The target is a bacterial thiamine-binding protein domain-containing protein.

Target sequence: MSVIAELSIFPMDKGVSMSPYVARVVTVIKQSGLAYDFGPMGTTVEGDWDEVMQTVSACYKELEKDCDRIYLTLKVDSRKGRTNGLKGKTDSVAAKLEK

Starting nanobody, numbered sequentially along the chain: EVQLVESGGGLVQAGGSLRLSCAASGFTVSSYTMYWYRQAPGKEREWVAAILDDGTTLYADSVKGRFTISRDNSKNTVYLQMNSLKPEDTAVYYCNVLLTPRPPVFEQYWGQGTQVTVSS

The predicted pose of the binder on its target:
Amino acid sequence: MSVIAELSIFPMDKGVSMSPYVARVVTVIKQSGLAYDFGPMGTTVEGDWDEVMQTVSACYKELEKDCDRIYLTLKVDSRKGRTNGLKGKTDSVAAKLEK
Amino acid sequence: EVQLVESGGGLVQAGGSLRLSCAASGFTVSSYTMYWYRQAPGKEREWVAAILDDGTTLYADSVKGRFTISRDNSKNTVYLQMNSLKPEDTAVYYCNVLLTPRPPVFEQYWGQGTQVTVSS
């Protein structure tokens, strides 16, 4: 089963200073090796269920290291037989790295 | 084997400076986000600074403007330059990395820490 997950995660205890914490989470998602897309209201990640959920768990644990209150929302679209739902956007980023 | 070894801590007067080093082995520091954390006696560990794989630096509010994180890729080492030190900066400072040795498997590593003591 392939899933596309929309993830929004941020600390609730940092007030206006939360953006560095969100930036740290973005690097976890990049490091996962999964296809992803960053949007203004959240990040989408694509993979099989276990890969996506390991990545979501790592994002939570990254903030758990030093945040007292964390807000996480996750929406999942799961389909049999889907591949590369986000690949076009990821390939555009990869093409820029080939210079 | 992955190792992180901190050094450069010591005793310094308020207003002084120290430079901490984190020597890494078993991975390339420029490929991952590298972190500095600190923990004072009786307190929870807190994030201090990070340097991302693309070189972007991030800081906790309590140290912004006073501390600078950097790296030397030829020595596989990350630094924390600490200026205008305050007694509140007294803590054990830890280097930290989150690795993906087999994506999407994540493994976290910590150094042993180096003590920084700022006297008033």
């Amino acid at each position: 089963m392939s899933v596309i997950a929309e993830l929004s995660i941020f600390p609730m205890d940092k007030g206006v200073s939360m953006s560095p914490y969100v930036a740290r989470v973005v690097t976890v998602i990049k490091q996962s090796g999964l296809a992803y897309d960053f949007g203004p209201m959240g990040t989408t990640v694509e993979g099989d269920w276990d890969e996506v959920m390991q990545t979501v768990s790592a994002c939570y644990k990254e903030l758990e290291k030093d945040c007292d209150r964390i807000y996480l929302t996750l929406k999942v679209d799961s389909r049999k037989g889907r591949t590369n739902g986000l690949k076009g956007k990821t390939d555009s980023v990869a093409a820029k790295l080939e210079k | 084997e992955v190792q992180l070894v901190e050094s450069g801590g010591g005793l310094v007067q308020a207003g002084g400076s120290l430079r901490l080093s984190c020597a890494a082995s078993g991975f390339t520091v420029s490929s991952y986000t590298m972190y500095w954390y600190r923990q004072a006696p009786g307190k929870e560990r807190e994030w201090v600074a990070a340097i991302l794989d693309d070189g972007t630096t991030l800081y906790a509010d309590s140290v912004k403007g006073r501390f600078t994180i950097s790296r030397d890729n030829s020595k596989n080492t990350v630094y924390l330059q600490m200026n205008s030190l305050k007694p509140e900066d007294t803590a054990v400072y830890y280097c930290n990395v989150l690795l993906t040795p087999r994506p999407p498997v994540f493994e976290q590593y910590w150094g042993q820490g180096t003590q920084v003591t700022v006297s008033s």

All structures and changes in binding here are computed predictions, not measurements.

Does pairing p.Thr100Ile with p.Pro103Ser in the binder's CDR3 improve binding, or is it a liability?

Prediction: It's a major liability. In the starting design, Thr100 rests against target Gln31 and Pro103 grazes target Ser32. The mutant has no reliable docked position, and neither mutation can be blamed separately. The starting design remains the template, the best design so far.

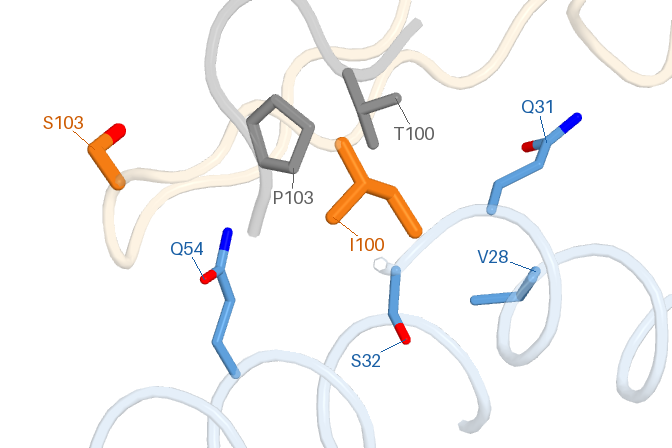
p.Thr100Ile and p.Pro103Ser near target Val28, Gln31, Ser32 and Gln54, with old side chains gray, new ones orange and target residues blue. Only one of the repeated predictions is pictured each time, with dashes for its possible hydrogen bonds; the text follows the consensus of the predictions, so the two can differ.

Hypothetically, would p.Leu98Phe, p.Pro104Ala and p.Phe106Met together make this binder worse at binding the target or better?

Prediction: Much worse. In the template's CDR3, Leu98 and Phe106 both cover target Val28, Phe106 also meets target Ser32 and Ala58, and Pro104 lies against target Glu51. The mutant cannot be placed with confidence. Reshaping two hydrophobic side chains at once may spoil their shared fit.

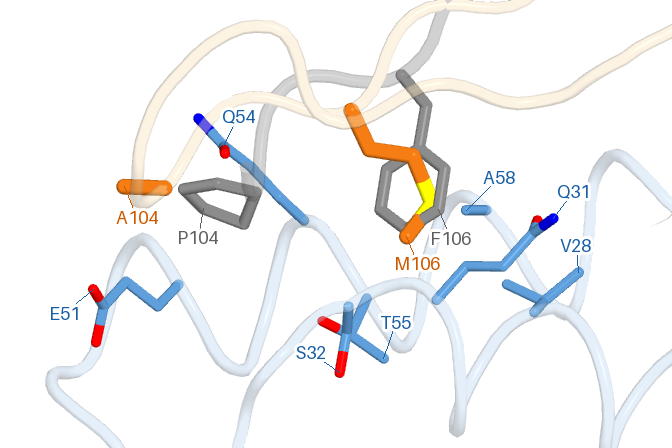
p.Phe106Met and p.Pro104Ala beside target Val28, Gln31, Ser32, Glu51, Gln54, Thr55 and Ala58.

Consider p.Tyr32Asn in CDR1 with p.Gln108Asp in CDR3. Does the pair raise, lower, or preserve binding to the target?

Prediction: Lowers it sharply. Binder Tyr32 leans on target Gln31, and binder Gln108 hydrogen-bonds to target Lys65. An aspartate could in principle pair with that lysine, but no dependable complex emerges to show it. The template stands.

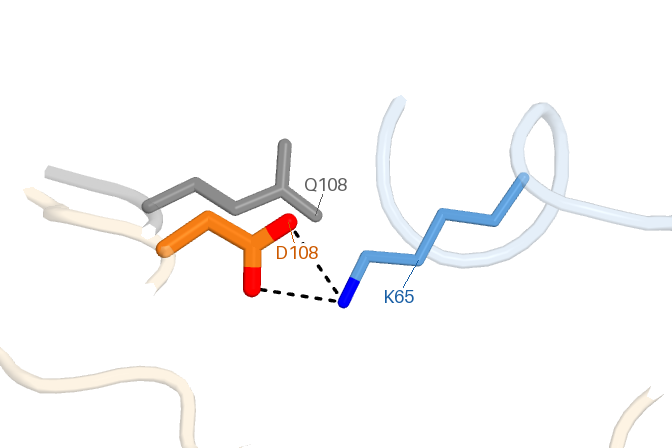
p.Gln108Asp beside target Lys65.

Does p.Thr100Phe improve binding, or is it a liability?

Prediction: Neither; it's about neutral. Where threonine meets only target Gln31, the ring also reaches Val28, Ser32 and Ala58. Binder Asp53 gains a salt bridge to target Lys30, but in the framework Tyr37 loses its hydrogen bond to target Lys65, and Trp47 leaves target Pro20 and Tyr21. Gains and losses may cancel, and the template is unchanged.

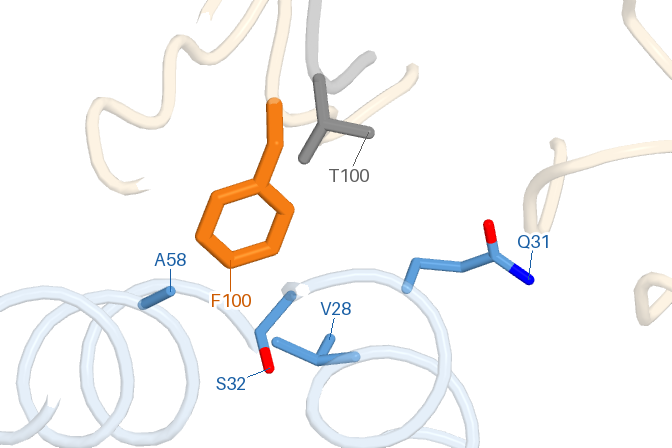
p.Thr100Phe among target Val28, Gln31, Ser32 and Ala58.

Hypothetically, would p.Ser31Lys in CDR1 make this binder worse at binding the target or better?

Prediction: Better. Neither serine nor lysine makes lasting contact with the target, and binder Tyr37 even loses its hydrogen bond to target Lys65, so the contacts don't explain the gain. This mutant becomes the template.

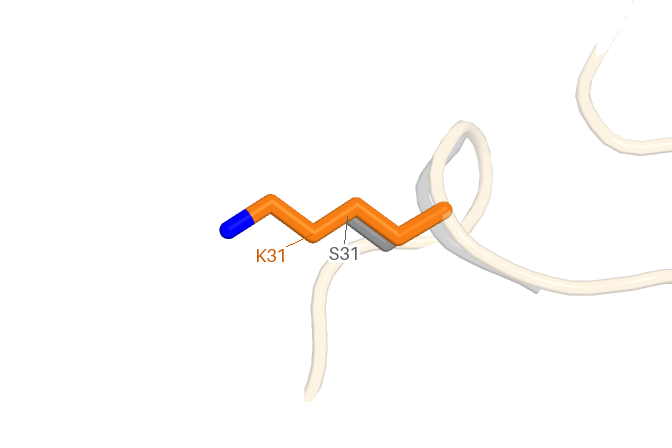
p.Ser31Lys, with no target residue near enough to draw.

Consider p.Tyr32Trp, p.Leu52Asn and p.Pro103Val, one in each CDR. Do they raise, lower, or preserve binding?

Prediction: They lower it greatly. The template sets Tyr32 against target Gln31 and Leu52 against target Thr27, on the same helix, while Pro103 brushes target Ser32. The mutant finds no convincing binding position, which leaves the cause open, and it is discarded.

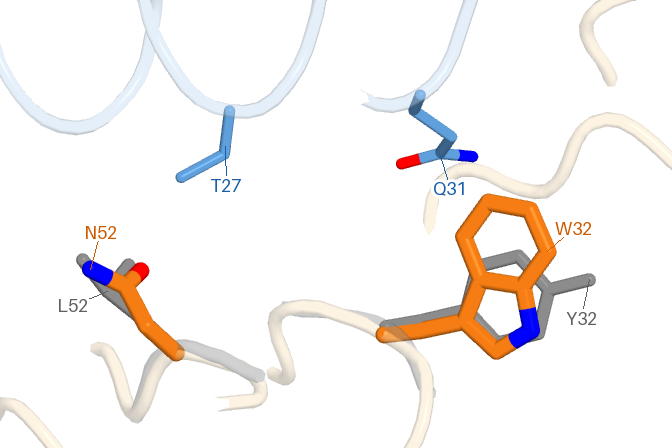
p.Tyr32Trp and p.Leu52Asn near target Thr27 and Gln31, with the mutant overlaid on the template's pose.

Does combining p.Tyr35Arg in CDR1 with p.Leu98Tyr in CDR3 improve binding, or is it a liability?

Prediction: It's a severe liability. Binder Tyr35 lies against target Arg24 and hydrogen-bonds to target Glu62, while binder Leu98 covers target Val28. The mutant's placement is uncertain. Arginine might be repelled by Arg24, or tyrosine might be too bulky for leucine's place. Neither is kept.

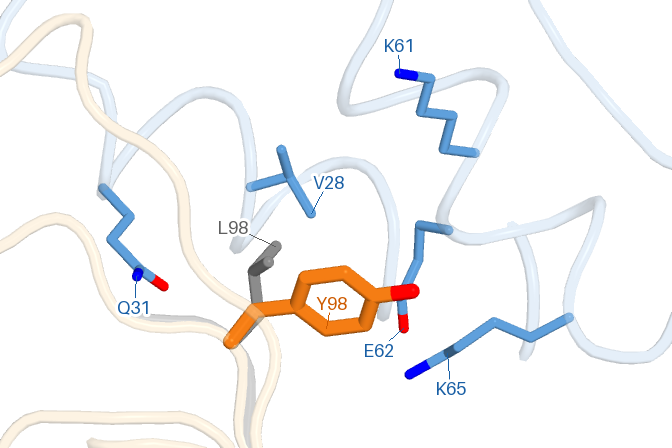
p.Leu98Tyr near target Val28, Gln31, Lys61, Glu62 and Lys65, with the mutant superimposed on the template's pose.

Hypothetically, would p.Gln108Asp alone make this binder worse at binding the target or better?

Prediction: Worse. Aspartate turns simple packing against target Lys65 into a salt bridge, but binder Tyr37 and Trp47 both lose contact with neighboring target Asp66. On this template, the charge pair seems not to repay the lost framework contacts, and it is not adopted.

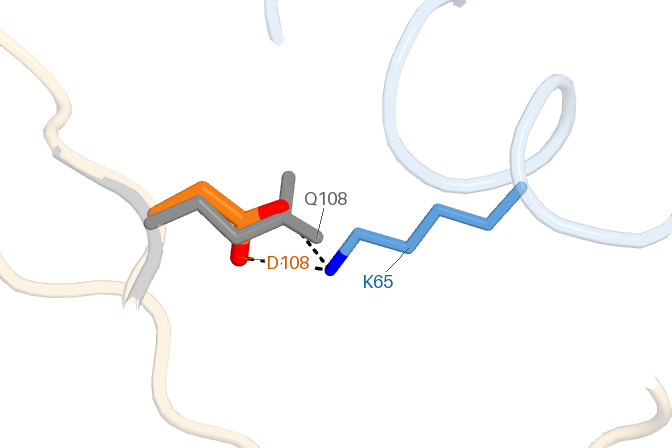
p.Gln108Asp next to target Lys65.

Consider p.Tyr35Asn, p.Pro104Lys and p.Gln108Tyr. Do they raise, lower, or preserve binding?

Prediction: They lower it. Binder Lys104 adds a salt bridge to target Asp48, and binder Tyr108 hydrogen-bonds to target Glu62. However, the short Asn35 gives up tyrosine's hold on Glu62 and scarcely reaches target Arg24. That loss may outweigh the additions, though the three mutations can't be separated. The template stays.

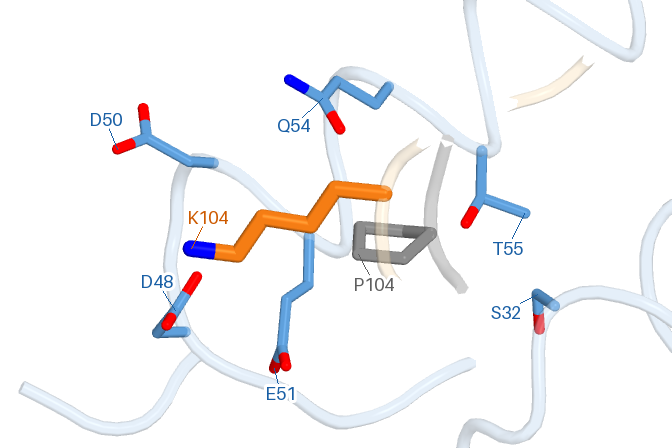
p.Pro104Lys near target Ser32, Asp48, Asp50, Glu51, Gln54 and Thr55.

Does p.Thr100His improve binding, or is it a liability?

Prediction: It's a large liability. Threonine's contact with target Gln31 gives way to a complex that cannot be confidently modelled. Size alone is an unlikely cause, since phenylalanine is tolerated here; a polar ring may be less suited to the partly hydrophobic surface nearby. Thr100 stays.

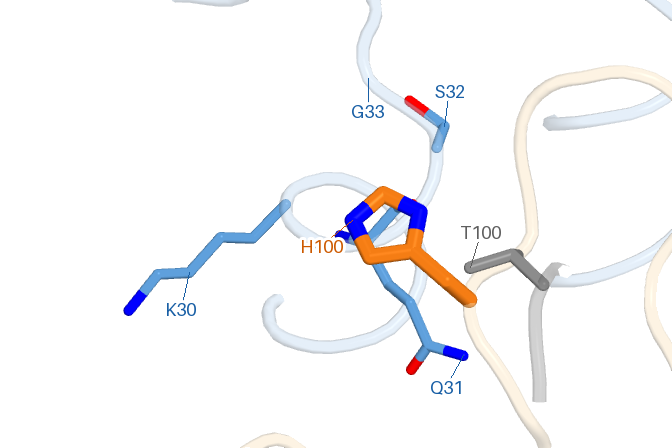
p.Thr100His near target Lys30, Gln31, Ser32 and Gly33, with the mutant laid over the template's pose.

Hypothetically, would p.Pro103Arg make this binder worse at binding the target or better?

Prediction: Better. Proline only skims target Ser32, whereas arginine hydrogen-bonds to the backbone of target Gly33 and forms a salt bridge with target Glu51. Binder Phe106 also picks up target Thr55. A long, positive side chain appears well suited to bridging this loop and the acidic helix residue. This mutant is the new template.

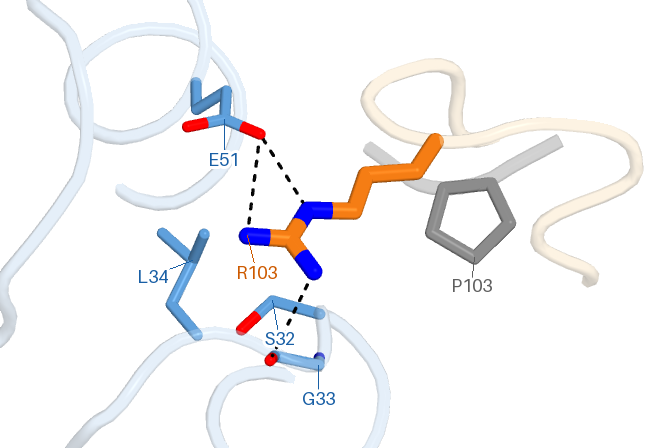
p.Pro103Arg with target Ser32, Gly33, Leu34 and Glu51.

Consider p.Thr100Phe, p.Arg103Pro and p.Val105Arg, all in CDR3. Do they raise, lower, or preserve binding?

Prediction: They lower it. Binder Phe100 again spreads over target Val28, Gln31, Ser32 and Ala58, and Arg105, like valine, hardly reaches target Gln54. Proline forfeits the bonds to target Gly33 and Glu51, a likely cost given arginine's earlier gain, and binder Thr33 loses its hydrogen bond to target Thr27. None of the three is carried forward.

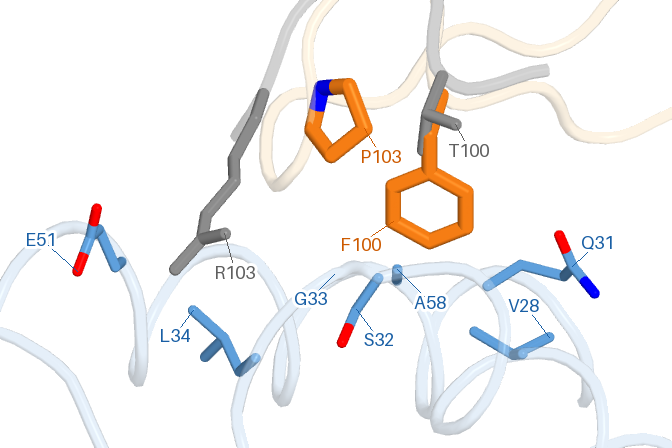
p.Thr100Phe and p.Arg103Pro among target Val28, Gln31, Ser32, Gly33, Leu34, Glu51 and Ala58.

Does the combination of p.Tyr32Ser, p.Pro104Ala and p.Gln108Asp improve binding, or is it a liability?

Prediction: It improves binding. Unlike proline, binder Ala104 has a backbone NH to donate; it forms a backbone-to-backbone hydrogen bond with target Ser32 and nestles against target Leu34 and Glu51. Binder Asp108 pairs with target Lys65, while binder Ser32 gives up tyrosine's contact with target Gln31. Target Glu62 now bonds to binder Tyr37 instead of Tyr35. Asp108 alone was unfavorable on an earlier template, so context appears to matter. All three enter the template.

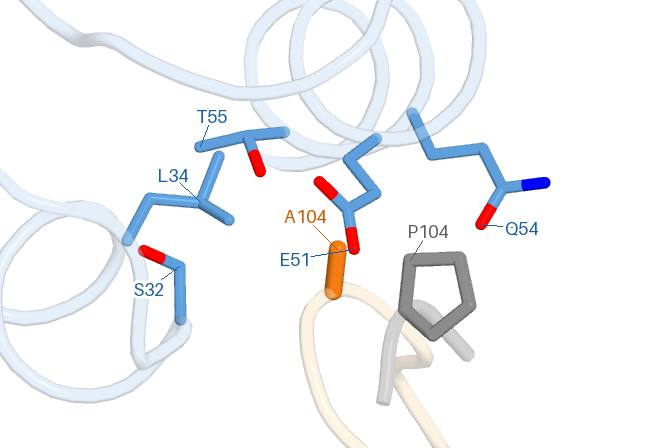
p.Pro104Ala beside target Ser32, Leu34, Glu51, Gln54 and Thr55.

Hypothetically, would p.Asn96Trp with p.Arg103Tyr make this binder worse at binding the target or better?

Prediction: Far worse. In the template's CDR3, Asn96 hydrogen-bonds to target Lys65, and Arg103 engages target Gly33, Leu34 and Glu51. No trustworthy docking results. Tyrosine cannot supply the salt bridge and tryptophan may crowd the lysine, so either could be responsible. Both are dropped.

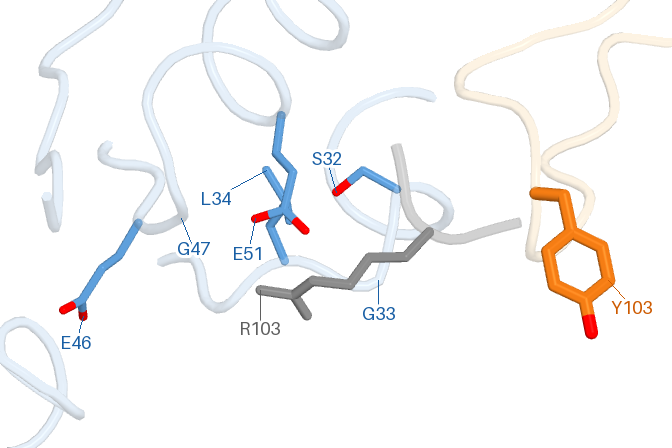
p.Arg103Tyr near target Ser32, Gly33, Leu34, Glu46, Gly47 and Glu51, with the mutant placed on the template's pose.

Consider p.Thr100Gln. Does it raise, lower, or preserve binding to the target?

Prediction: Lowers it steeply. In this template, Thr100 hydrogen-bonds to both the backbone and side chain of target Gln31, while glutamine holds no stable contact. The longer polar side chain probably cannot reproduce threonine's close fit, nor offer phenylalanine's compensating hydrophobic packing. Threonine is retained.

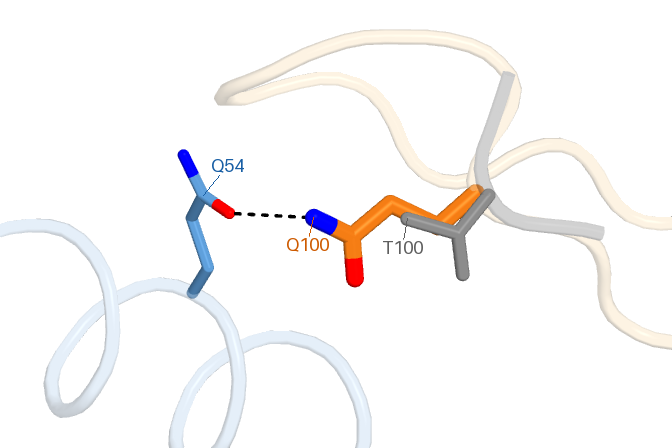
p.Thr100Gln with target Gln54, the template overlaid on the mutant's pose.

Do p.Lys31Thr, p.Ser32Tyr and p.Arg103Pro together improve binding, or are they a liability?

Prediction: They're a serious liability. Binder position 31 still makes no lasting contact, and Tyr32 regains target Gln31. Pro103, though, loses the bonds to target Gly33 and Glu51, and binder Thr100 loses a hydrogen bond to Gln31. A loosened CDR3 is a plausible cause, although removing Lys31 may contribute. The template holds.

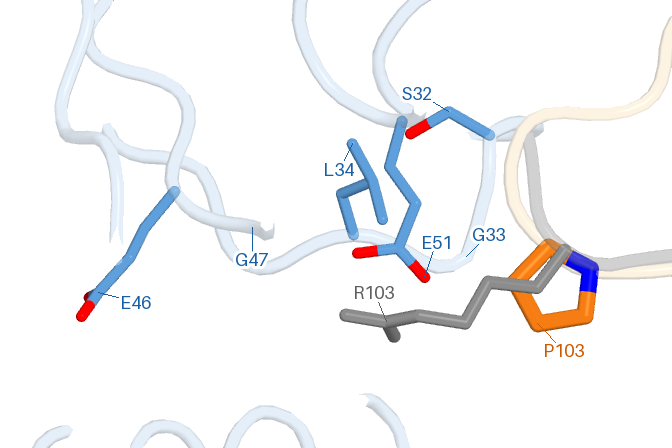
p.Arg103Pro near target Ser32, Gly33, Leu34, Glu46, Gly47 and Glu51.

Hypothetically, would p.Leu52Gln and p.Leu58Met in CDR2 make this binder worse at binding the target or better?

Prediction: Better. Gln52, like leucine in this template, only grazes target Thr27. Met58 settles against target Ala23, which leucine scarcely reaches, and binder Phe106 adds target Gln54. Methionine's longer, flexible chain may close the gap to the small alanine, but neither mutation is tested alone. Both join the template.

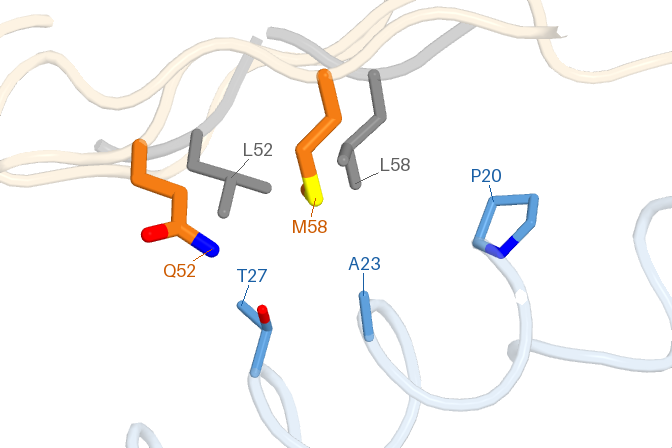
p.Leu58Met and p.Leu52Gln beside target Pro20, Ala23 and Thr27.

Consider p.Ala104Pro. Does it raise, lower, or preserve binding to the target?

Prediction: Lowers it drastically. Proline still touches target Glu51 and adds Gln54, but loses the backbone hydrogen bond to target Ser32 and the contact with Leu34. Binder Arg103 also stops packing against Glu51. This single reversal supports a real role for Ala104 in this template, probably through its free NH and small size. Alanine stays.

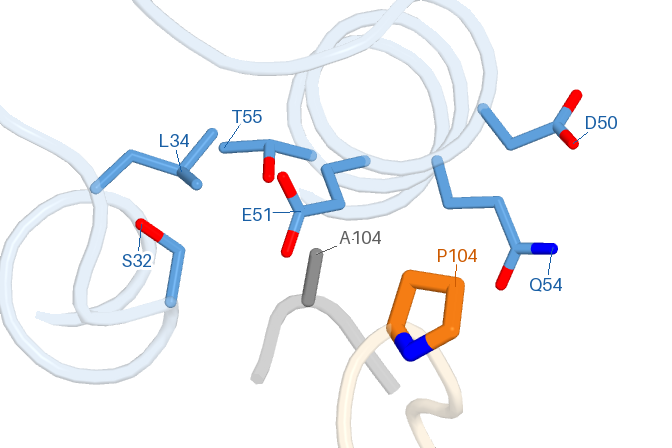
p.Ala104Pro near target Ser32, Leu34, Asp50, Glu51, Gln54 and Thr55.

The best design overall carries p.Ser31Lys, p.Tyr32Ser, p.Leu52Gln, p.Leu58Met, p.Pro103Arg, p.Pro104Ala and p.Gln108Asp. It is predicted to bind far better than the starting nanobody, through a confidently modelled interface.

Its sequence: EVQLVESGGGLVQAGGSLRLSCAASGFTVSKSTMYWYRQAPGKEREWVAAIQDDGTTMYADSVKGRFTISRDNSKNTVYLQMNSLKPEDTAVYYCNVLLTPRRAVFEDYWGQGTQVTVSS

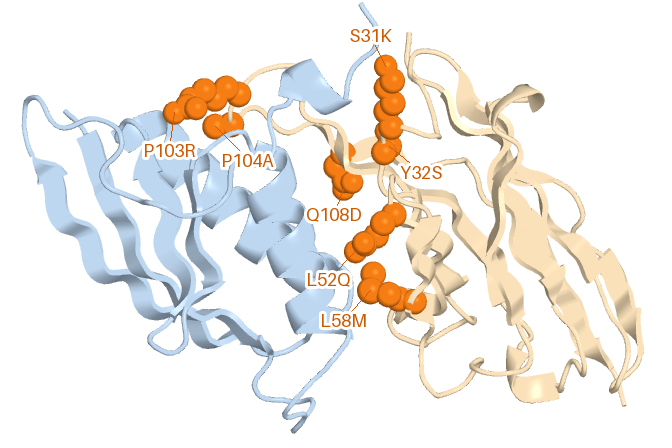
The whole final complex, with the target pale blue, the binder pale orange and side chains that differ from the start as orange spheres.

What does this target want from a binder? The predictions favor a CDR3 that grips the target's Gly33–Leu34 loop and the adjoining helices. That means a long, positive Arg103 for target Gly33 and Glu51, a small Ala104 whose backbone can bond to target Ser32, and a compact Thr100 at target Gln31. Hydrophobic Leu98 and Phe106 cover target Val28, though they are only ever changed alongside other positions.

Elsewhere, the favored design sets aromatic Tyr35, Tyr37 and Trp47 against target Arg24, and surrounds target Lys65 with Asn96, Asp108, Arg45 and Trp110. Binder Met58 covers target Ala23, arriving together with Gln52, and binder Lys31 is favored without any steady contact.

The predictions argue against proline at binder position 103 or 104 once arginine and alanine are in place, and against histidine or glutamine at 100. Larger aromatics at 96 or 98 and replacements for Tyr35 appear only in unfavorable combinations. Added contacts alone are not enough: a broader ring or a new salt bridge can bring no predicted gain when framework contacts slip away.